# Tuning an antibody against a Niallia FxLYD domain-containing protein

The target, an FxLYD domain-containing protein from Niallia: MWNSVTNDTSVATVATNTPKTSKGTLVLEDTNCKSDGEYTYMTGFVKNIDDYSHSFIELKGVLKDSQGNVLNTETTYAVGSEQLQPNERKDYEIMMQTVEGSSDCSYSISNFD

The starting antibody Fv: VH: EVQLEQSGAELMKPGASVKISCKATGYIFTYYNLEWIKQRPGHSLEWIGEIDPDDGDEYYNEKVKGKVTFTADASSNTAYMQLSSLTSEDSAVYYCARGSASGRYWGQGTTLTVSS VL: DIELTQSPATLSVTPGDSVSLSCRASQSIRKYLHWYQQKSHESPRLLIKYTNYLSSGIPSRFSGSGSGTDFTLSINSVETEDFGVYFCQQGRQGAKTFGGGTKLDIK

Predicted structure:
């Protein structure tokens, strides 16, 4: 969180962040969505709160307009063939080209082993 | 064991609507997105879209927007795909499948024939 | 949409031959490329995910390589059970797409 938490209008224009924070026993932490004008970045950590390790943890990032219409999607693997052990967490970044008219970041864990 | 069991073959007339079901067993239904795939005879596989059964979020191939509607019923562990305004181009085998990274579980396929 | 172009369209081989099947993407899909096998009257079967990771139960004679736009499925010492159609599939961006397929005929 950077200086003077941007609760003003400028924060509202960066991105509306609406992640789905859990799927099964995997949870997203410290989620953030920012745009530099050319690319939109959805970042955070995935944490495994299960008693079993998981692999191939797939995240789906979605750019939506103000009416909720899907403008584009991007997939990222937070974890590939390596194992995310119980109580571990791994950072992730979903990088997508900014789409004209996008105002909302929506992203979630879409699949895992 | 993970299983995806689809509803039986359908013979439909042009202009009708049809609803194909996919019942999941052997895993927690809401943990994974469920995909739908079309295969016309002699053609490649075509991704129709997917649904997140946890919250009902739907993602469609733009080519099928307005033709296809997904739903999911977590209480019965069943996903549905409805096709409307059927034409001969909709004659195909339709598969449900579980997720890209875990996409080793496919339904047996549902054959749809649209004939006048 | 990201297009996937597979070549060759058909490949006829004798059991014991080694073969390579090509999949080329119209833009980078990083390593998010999967390979499926489909036999007559069956559902597709996942062979390889994430470019080079063998799916559970797939024989080690199958392997995958590549990144970005150029990907290869290799079958070392083809067996008679390997005949069928092979599809690549990308899941990186937008609508997921499949290649047109390569038919492997066993002589």
């Amino acid at each position: 969180m950077w200086n003077s938490v941007t609760n003003d209008t400028s924060v509202a224009t960066v991105a509306t962040n609406t992640p789905k924070t859990s799927k099964g026993t995997l949870v997203l932490e410290d989620t953030n969505c920012k745009s530099d004008g050319e690319y939109t970045y959805m970042t955070g950590f995935v944490k495994n709160i299960d008693d079993y390790s998981h692999s191939f943890i797939e995240l789906k990032g979605v750019l939506k307009d103000s009416q909720g219409n899907v403008l584009n999607t991007e997939t990222t693997y937070a974890v590939g063939s390596e194992q995310l052990q119980p109580n571990e967490r791994k950072d992730y970044e979903i990088m997508m080209q900014t789409v004209e008219g996008s105002s909302d970041c929506s992203y979630s864990i879409s699949n895992f082993d | 064991e993970v299983q995806l069991e689809q509803s039986g073959a359908e013979l439909m007339k042009p202009g009708a609507s049809v609803k194909i079901s996919c019942k999941a067993t052997g895993y927690i239904f809401t943990y994974y997105n469920l995909e739908w795939i079309k295969q016309r005879p002699g053609h490649s596989l075509e991704w129709i879209g997917e649904i997140d059964p946890d919250d009902g979020d739907e993602y469609y191939n733009e080519k099928v927007k307005g033709k296809v509607t997904f739903t999911a019923d977590a209480s019965s562990n069943t996903a549905y795909m409805q096709l409307s305004s059927l034409t001969s181009e909709d004659s195909a085998v339709y598969y449900c499948a579980r997720g890209s990274a875990s996409g080793r579980y496919w339904g047996q396929g549902t054959t749809l024939t649209v004939s006048s | 949409d990201i297009e996937l172009t597979q070549s060759p369209a058909t490949l006829s081989v004798t059991p014991g031959d080694s073969v390579s099947l090509s999949c080329r993407a119209s833009q980078s899909i990083r390593k998010y490329l999967h390979w499926y096998q489909q036999k007559s009257h069956e559902s597709p079967r996942l062979l390889i995910k994430y470019t080079n990771y063998l799916s559970s139960g797939i024989p080690s004679r199958f392997s995958g390589s590549g990144s970005g736009t150029d990907f290869t499925l290799s079958i070392n010492s083809v067996e008679t059970e390997d005949f069928g159609v092979y599809f690549c599939q990308q899941g990186r961006q937008g609508a997921k797409t499949f290649g047109g397929g390569t038919k492997l005929d066993i002589k």

The site is mostly β-strand. Target K20, K23 and K60 face acidic heavy-chain residues, while target F56, Y77 and the T73–T76 stretch meet the light chain. Numbering is sequential along each chain. Every structure and binding outcome here comes from computation, not measurement.

## Round 1: heavy-chain Y31F and D52N

True or false: these mutations would favor binding over the starting design, our current lead. False; they are predicted to disfavor it strongly.

In CDR-H1, F31 rests against target G24 and F112 just as tyrosine does. In CDR-H2, neutral N52 trades salt bridges with target K20 and K23 for a hydrogen bond to K23, and heavy-chain D55 also loses K20. The missing charge is the likelier culprit.

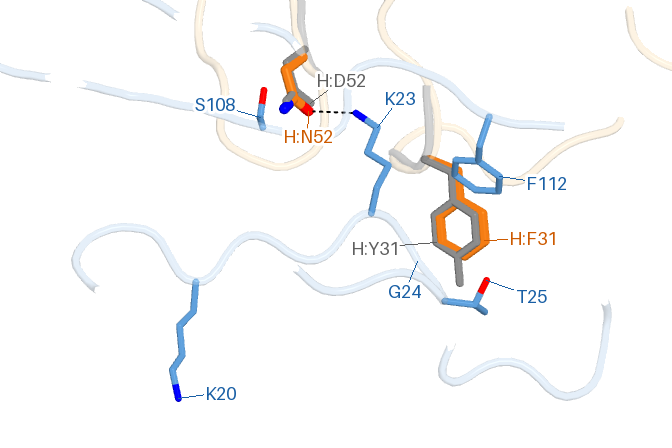
Heavy-chain Y31F and D52N near target K20, K23 and F112, with old side chains gray, new ones orange and target residues blue. Dashes in these pictures mark polar contacts in a single prediction; some don't hold up in repeat predictions, and the text doesn't count them.

## Round 2: heavy-chain Y31E and light-chain G94L

Is there any binding benefit from this pair? Yes, a predicted benefit, and it becomes the current lead.

E31 keeps target F112 and shifts from G24 to K23, plausibly a welcome neighbor for an acid. In CDR-L3, L94 gives up a backbone-to-backbone hydrogen bond with target T73 but keeps another bond and adds packing there. Heavy-chain S100 gains a hydrogen bond to target E58, and light-chain R92 to T75. Either mutation could be responsible.

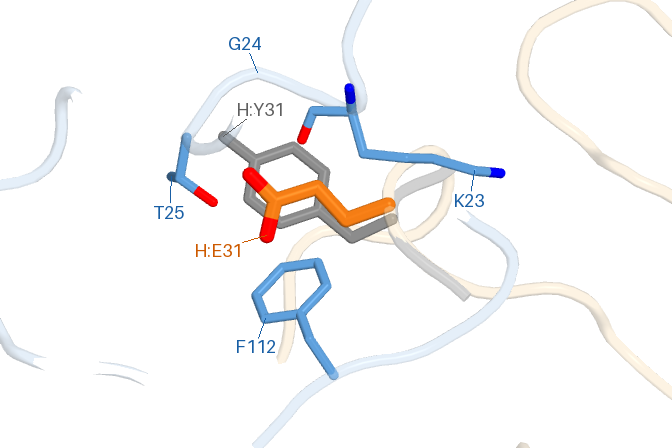
Heavy-chain Y31E beside target K23, G24 and F112.

## Round 3: light-chain Y32M and Y53R

Does this variant bind less or more avidly than the current lead? Less avidly, by prediction.

In CDR-L1, M32 holds target T75 and Y77 but loses T76. In CDR-L2, Y53 lies against target F56 and S81, whereas R53 only grazes F56. Thinner packing may outweigh a new hydrogen bond from light-chain Y50 to target E58.

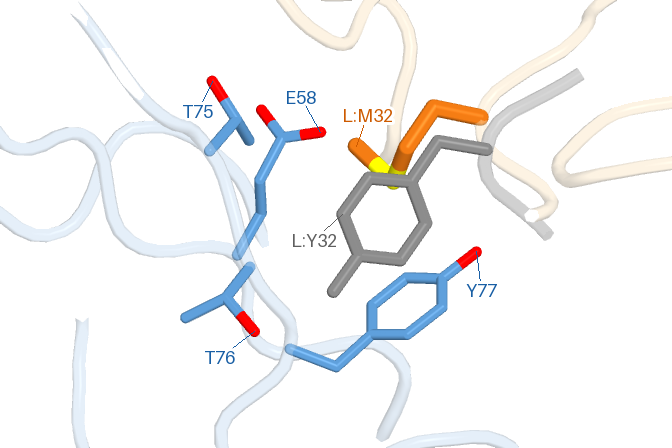
Light-chain Y32M with target T75, T76 and Y77.

## Round 4: heavy-chain G99A and light-chain R92K

Tell me, do these mutations compromise binding? Yes, predicted binding suffers.

Position 99 in CDR-H3 hardly reaches target N111 either way. In CDR-L3, K92 preserves arginine's salt bridge with target E74 and its backbone bonds to T75, and light-chain Y32 even gains a hydrogen bond to T76. The contacts leave this loss unexplained.

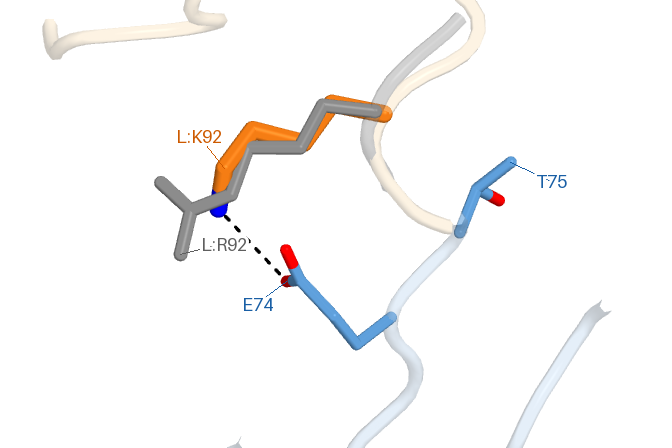
Light-chain R92K with target E74 and T75.

## Round 5: heavy-chain D54Y and light-chain K96F

True or false: these mutations would favor binding relative to the current lead. False; predicted binding is about the same, so the lead stays.

In CDR-H2, Y54 settles against target K23, where aspartate has no lasting contact. Position 96 in CDR-L3 goes from brushing target E58 to brushing T75. Heavy-chain E31 gains a hydrogen bond to target T25, but extra contacts need not bring a net gain.

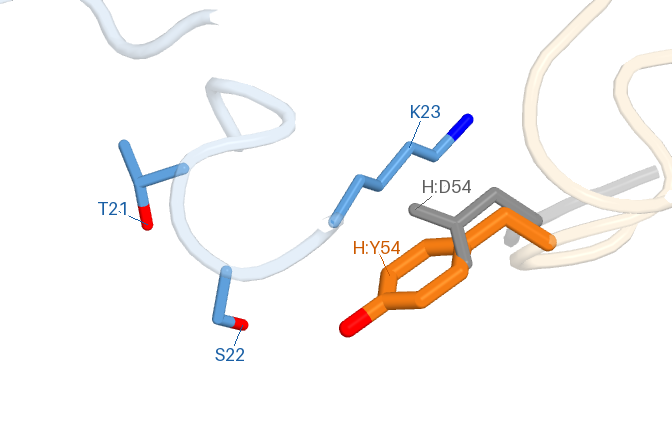
Heavy-chain D54Y near target T21, S22 and K23.

## Round 6: heavy-chain S100A and light-chain Y32R

Any binding benefit here? None; the pair is a large predicted liability.

Without a hydroxyl, A100 in CDR-H3 cannot keep serine's hydrogen bond to target E58. R32 forms hydrogen bonds with target T75 and T76 but abandons Y77, while light-chain G91 and R92 each lose a backbone bond to T75. Disturbing both chains' contacts at once may explain the drop.

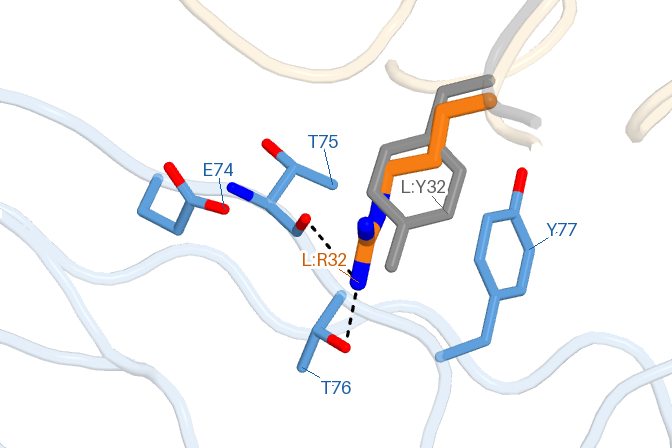
Light-chain Y32R along target E74, T75, T76 and Y77.

## Round 7: heavy-chain T30M and E31Q

May I ask whether this variant binds less or more avidly than the current lead? Far less avidly, the prediction says.

Position 30 in CDR-H1 only skims target K23, before and after. Q31 keeps target F112 but loses K23. Glutamine is shaped like glutamate without the charge, which suggests that an acid matters near this lysine, though methionine may share the blame.

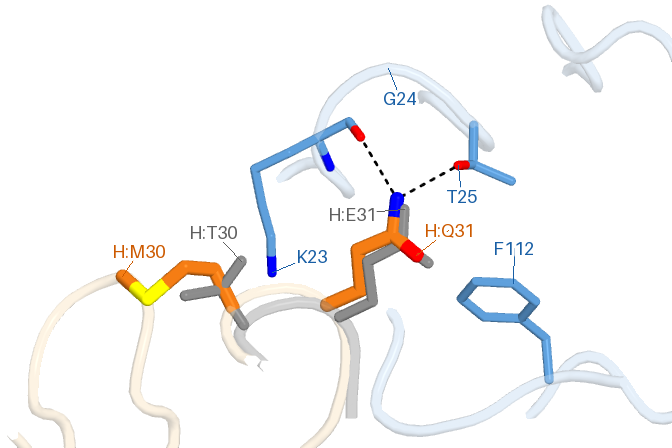
Heavy-chain T30M and E31Q near target K23 and F112.

## Round 8: heavy-chain N33W and light-chain Y32Q

Tell me if this pair compromises binding. It doesn't; it strengthens predicted binding and becomes the current lead.

In CDR-H1, N33 is only loosely near target K23, K60 and S110, while the broad ring of W33 presses against K60 and S110, apparently filling spare room. Q32 retains target Y77 and replaces packing on T75 and T76 with a hydrogen bond to the T75 backbone. Heavy-chain Y59 also engages target K64. The credit cannot be divided.

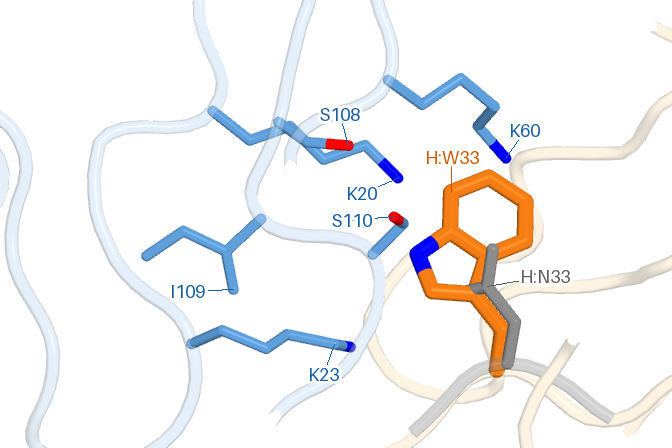
Heavy-chain N33W near target K23, K60 and S110.

## Round 9: heavy-chain Y32F and light-chain Y53H

True or false: relative to the current lead, these mutations would favor binding. False; they are expected to disfavor it.

In CDR-H1, F32 preserves the packing on target F112. The smaller H53 keeps target F56 but loses S81, and heavy-chain Y59 loses its hydrogen bond to K64. As in round 3, losing S81 accompanies a decline, hinting that tyrosine's reach matters at light-chain 53.

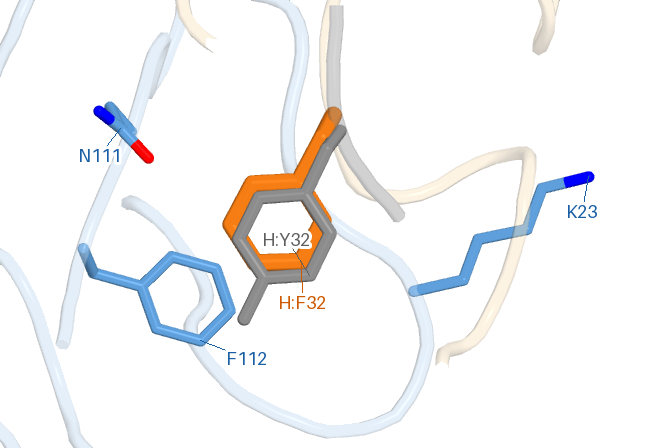
Heavy-chain Y32F with target K23, N111 and F112.

## Round 10: light-chain R30K and Q32K

Do these CDR-L1 lysines bring any benefit? None; they are a severe predicted liability.

In the current lead, R30 forms a salt bridge with target E74, both residues bond to the T75 backbone, and Q32 touches Y77. The variant cannot be placed reliably on the target, so there are no trustworthy new contacts to explain the loss.

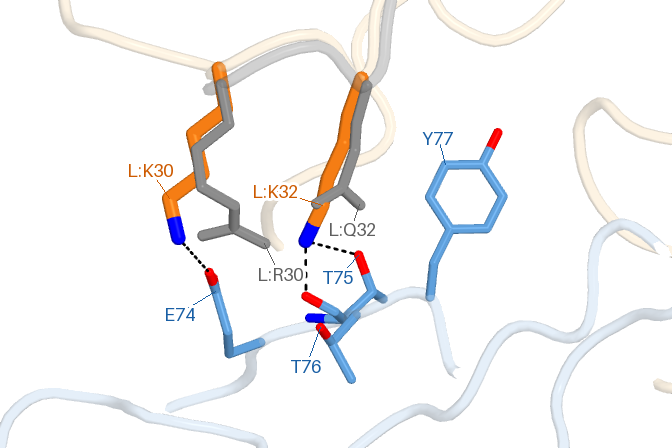
Light-chain R30K and Q32K with target E74, T75 and Y77.

## Round 11: heavy-chain S102W and light-chain K96Y

Does this variant bind less or more avidly than the current lead? More avidly, by prediction, and it takes over as lead.

In CDR-H3, S102 offers only a hydrogen bond to target N111. W102 spreads across F56, N111 and D113, bonds to E58, and holds N111 through its backbone. Neighboring S100 pairs its backbone with target S110. Y96, replacing a lysine with no steady contact, merely brushes target K60 and T75. Tryptophan, with its large surface and ring NH, is the likelier contributor, though it is not tested alone.

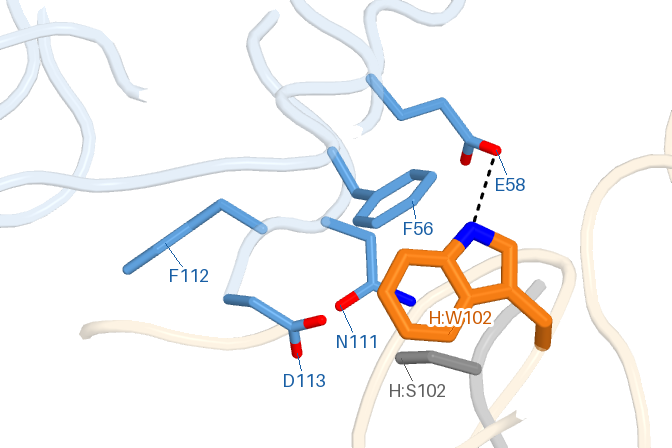
Heavy-chain S102W among target F56, E58, N111 and D113.

## Round 12: light-chain R30K and Q32I

Tell me whether these mutations compromise binding. No, predicted binding is intact but no better, so the current lead stays.

K30 maintains the salt bridge with target E74. I32 exchanges a hydrogen bond to the target T75 backbone for packing on that residue, while heavy-chain S100 loses its bond to N111. Here, light-chain 32 seems to accept a nonpolar side chain too.

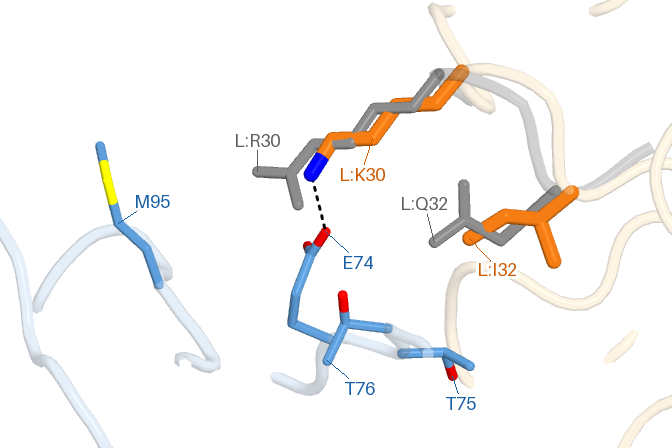
Light-chain R30K and Q32I near target E74 and T75.

## Round 13: heavy-chain Y32H and light-chain Q32K

True or false: this pair would favor binding over the current lead. False; predicted binding hardly changes, and neither mutation is kept.

H32 still lies against target F112 but loses tyrosine's hydrogen bond to its backbone. K32 keeps the bond to target T75 and adds packing and a salt bridge with E74. These gains may be offset as heavy-chain S100 and light-chain G91 and R92 shed backbone bonds.

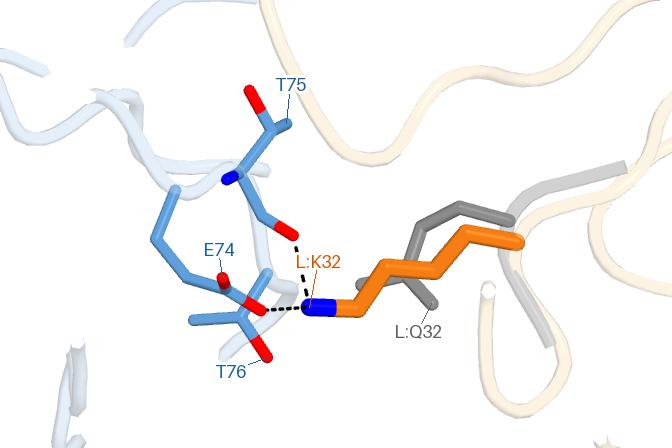
Light-chain Q32K with target E74, T75 and T76.

## Round 14: heavy-chain A101S and light-chain T51A

Is there any binding benefit from these small changes? No predicted benefit and no harm, so the current lead stands.

In CDR-H3, S101 turns a glancing contact with target E58 into a hydrogen bond. Position 51 in CDR-L2 has no steady contact either way. Heavy-chain T30, E31 and D57 lose contacts with target K23, G24 and K20, respectively, perhaps canceling the gain.

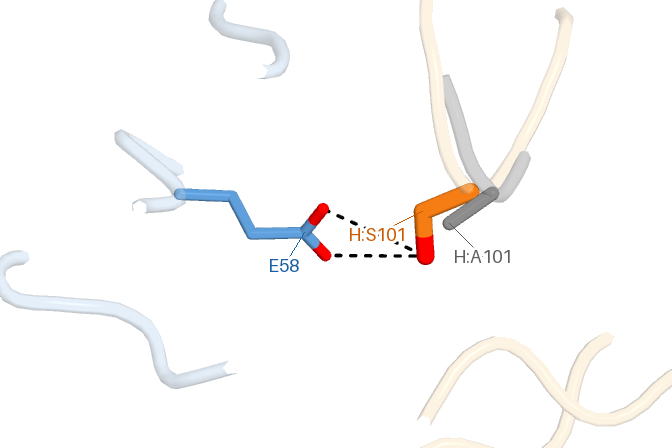
Heavy-chain A101S beside target E58.

## Round 15: light-chain R30K and N52S

Would you say this variant binds less or more avidly than the current lead? About equally, by prediction, and it is set aside.

K30 again keeps the salt bridge with target E74. Position 52 in CDR-L2 engages nothing consistently, and light-chain Q93 loses a hydrogen bond to target T73. Both lysines from round 10 are tolerated separately in this lead, so that drop may reflect their combination or the earlier background.

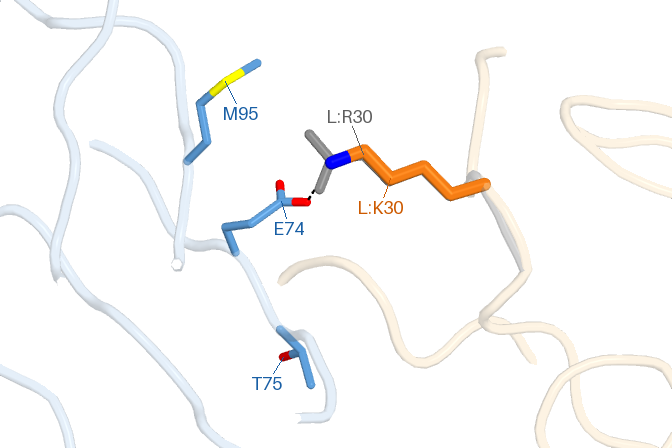
Light-chain R30K near target E74, T75 and M95.

## Round 16: heavy-chain Y32H and D57E

Tell me if these mutations compromise binding. No, it is predicted to hold about level, and the current lead remains.

H32 again keeps its packing on target F112 without the hydrogen bond. In CDR-H2, E57 preserves the salt bridge with target K20 but loses packing there, which heavy-chain D55 picks up. Charge may matter more than length at position 57.

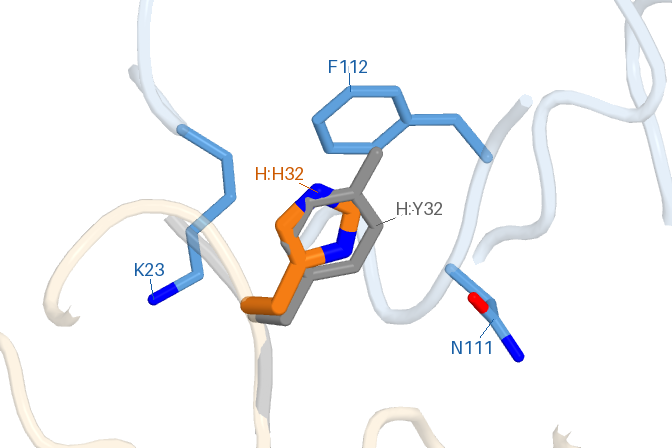
Heavy-chain Y32H with target K23, N111 and F112.

## What this target wants

The best design comes from round 11 and carries heavy-chain Y31E, N33W and S102W with light-chain Y32Q, G94L and K96Y. Its interface is modelled confidently, and its predicted binding is far better than the starting design's.

Its sequence: VH: EVQLEQSGAELMKPGASVKISCKATGYIFTEYWLEWIKQRPGHSLEWIGEIDPDDGDEYYNEKVKGKVTFTADASSNTAYMQLSSLTSEDSAVYYCARGSAWGRYWGQGTTLTVSS VL: DIELTQSPATLSVTPGDSVSLSCRASQSIRKQLHWYQQKSHESPRLLIKYTNYLSSGIPSRFSGSGSGTDFTLSINSVETEDFGVYFCQQGRQLAYTFGGGTKLDIK

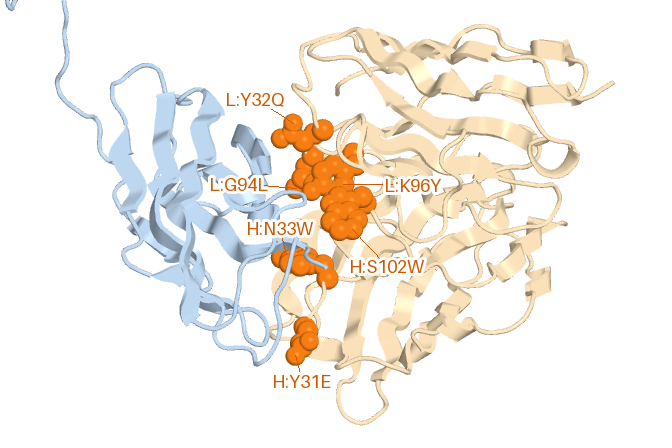
The final complex, with the target pale blue, the binder pale orange and side chains that differ from the start as orange spheres.

The predictions favor acids facing the target's lysines: heavy-chain D52, D55 and D57 around K20 and K23, E31 nearby, and E50 at K60. They favor large rings at heavy-chain 33, against target S110, and 102, across F56, N111 and D113. Heavy-chain 32 can meet target F112 with tyrosine or histidine.

On the light chain, they favor Y50 and Y53 over target F56, L94 against T73, and CDR-L3 backbone bonds along T73–T75. Target E74 pairs with light-chain R92 and with arginine or lysine at 30, while light-chain 32 accepts glutamine, isoleucine or lysine in the final background.

Because mutations come in pairs, the cautions are tentative. The predictions argue against neutralizing heavy-chain 31 or 52, replacing light-chain Y53, or placing lysines at light-chain 30 and 32 together. They also disfavor heavy-chain S100A with light-chain Y32R, and heavy-chain G99A with light-chain R92K.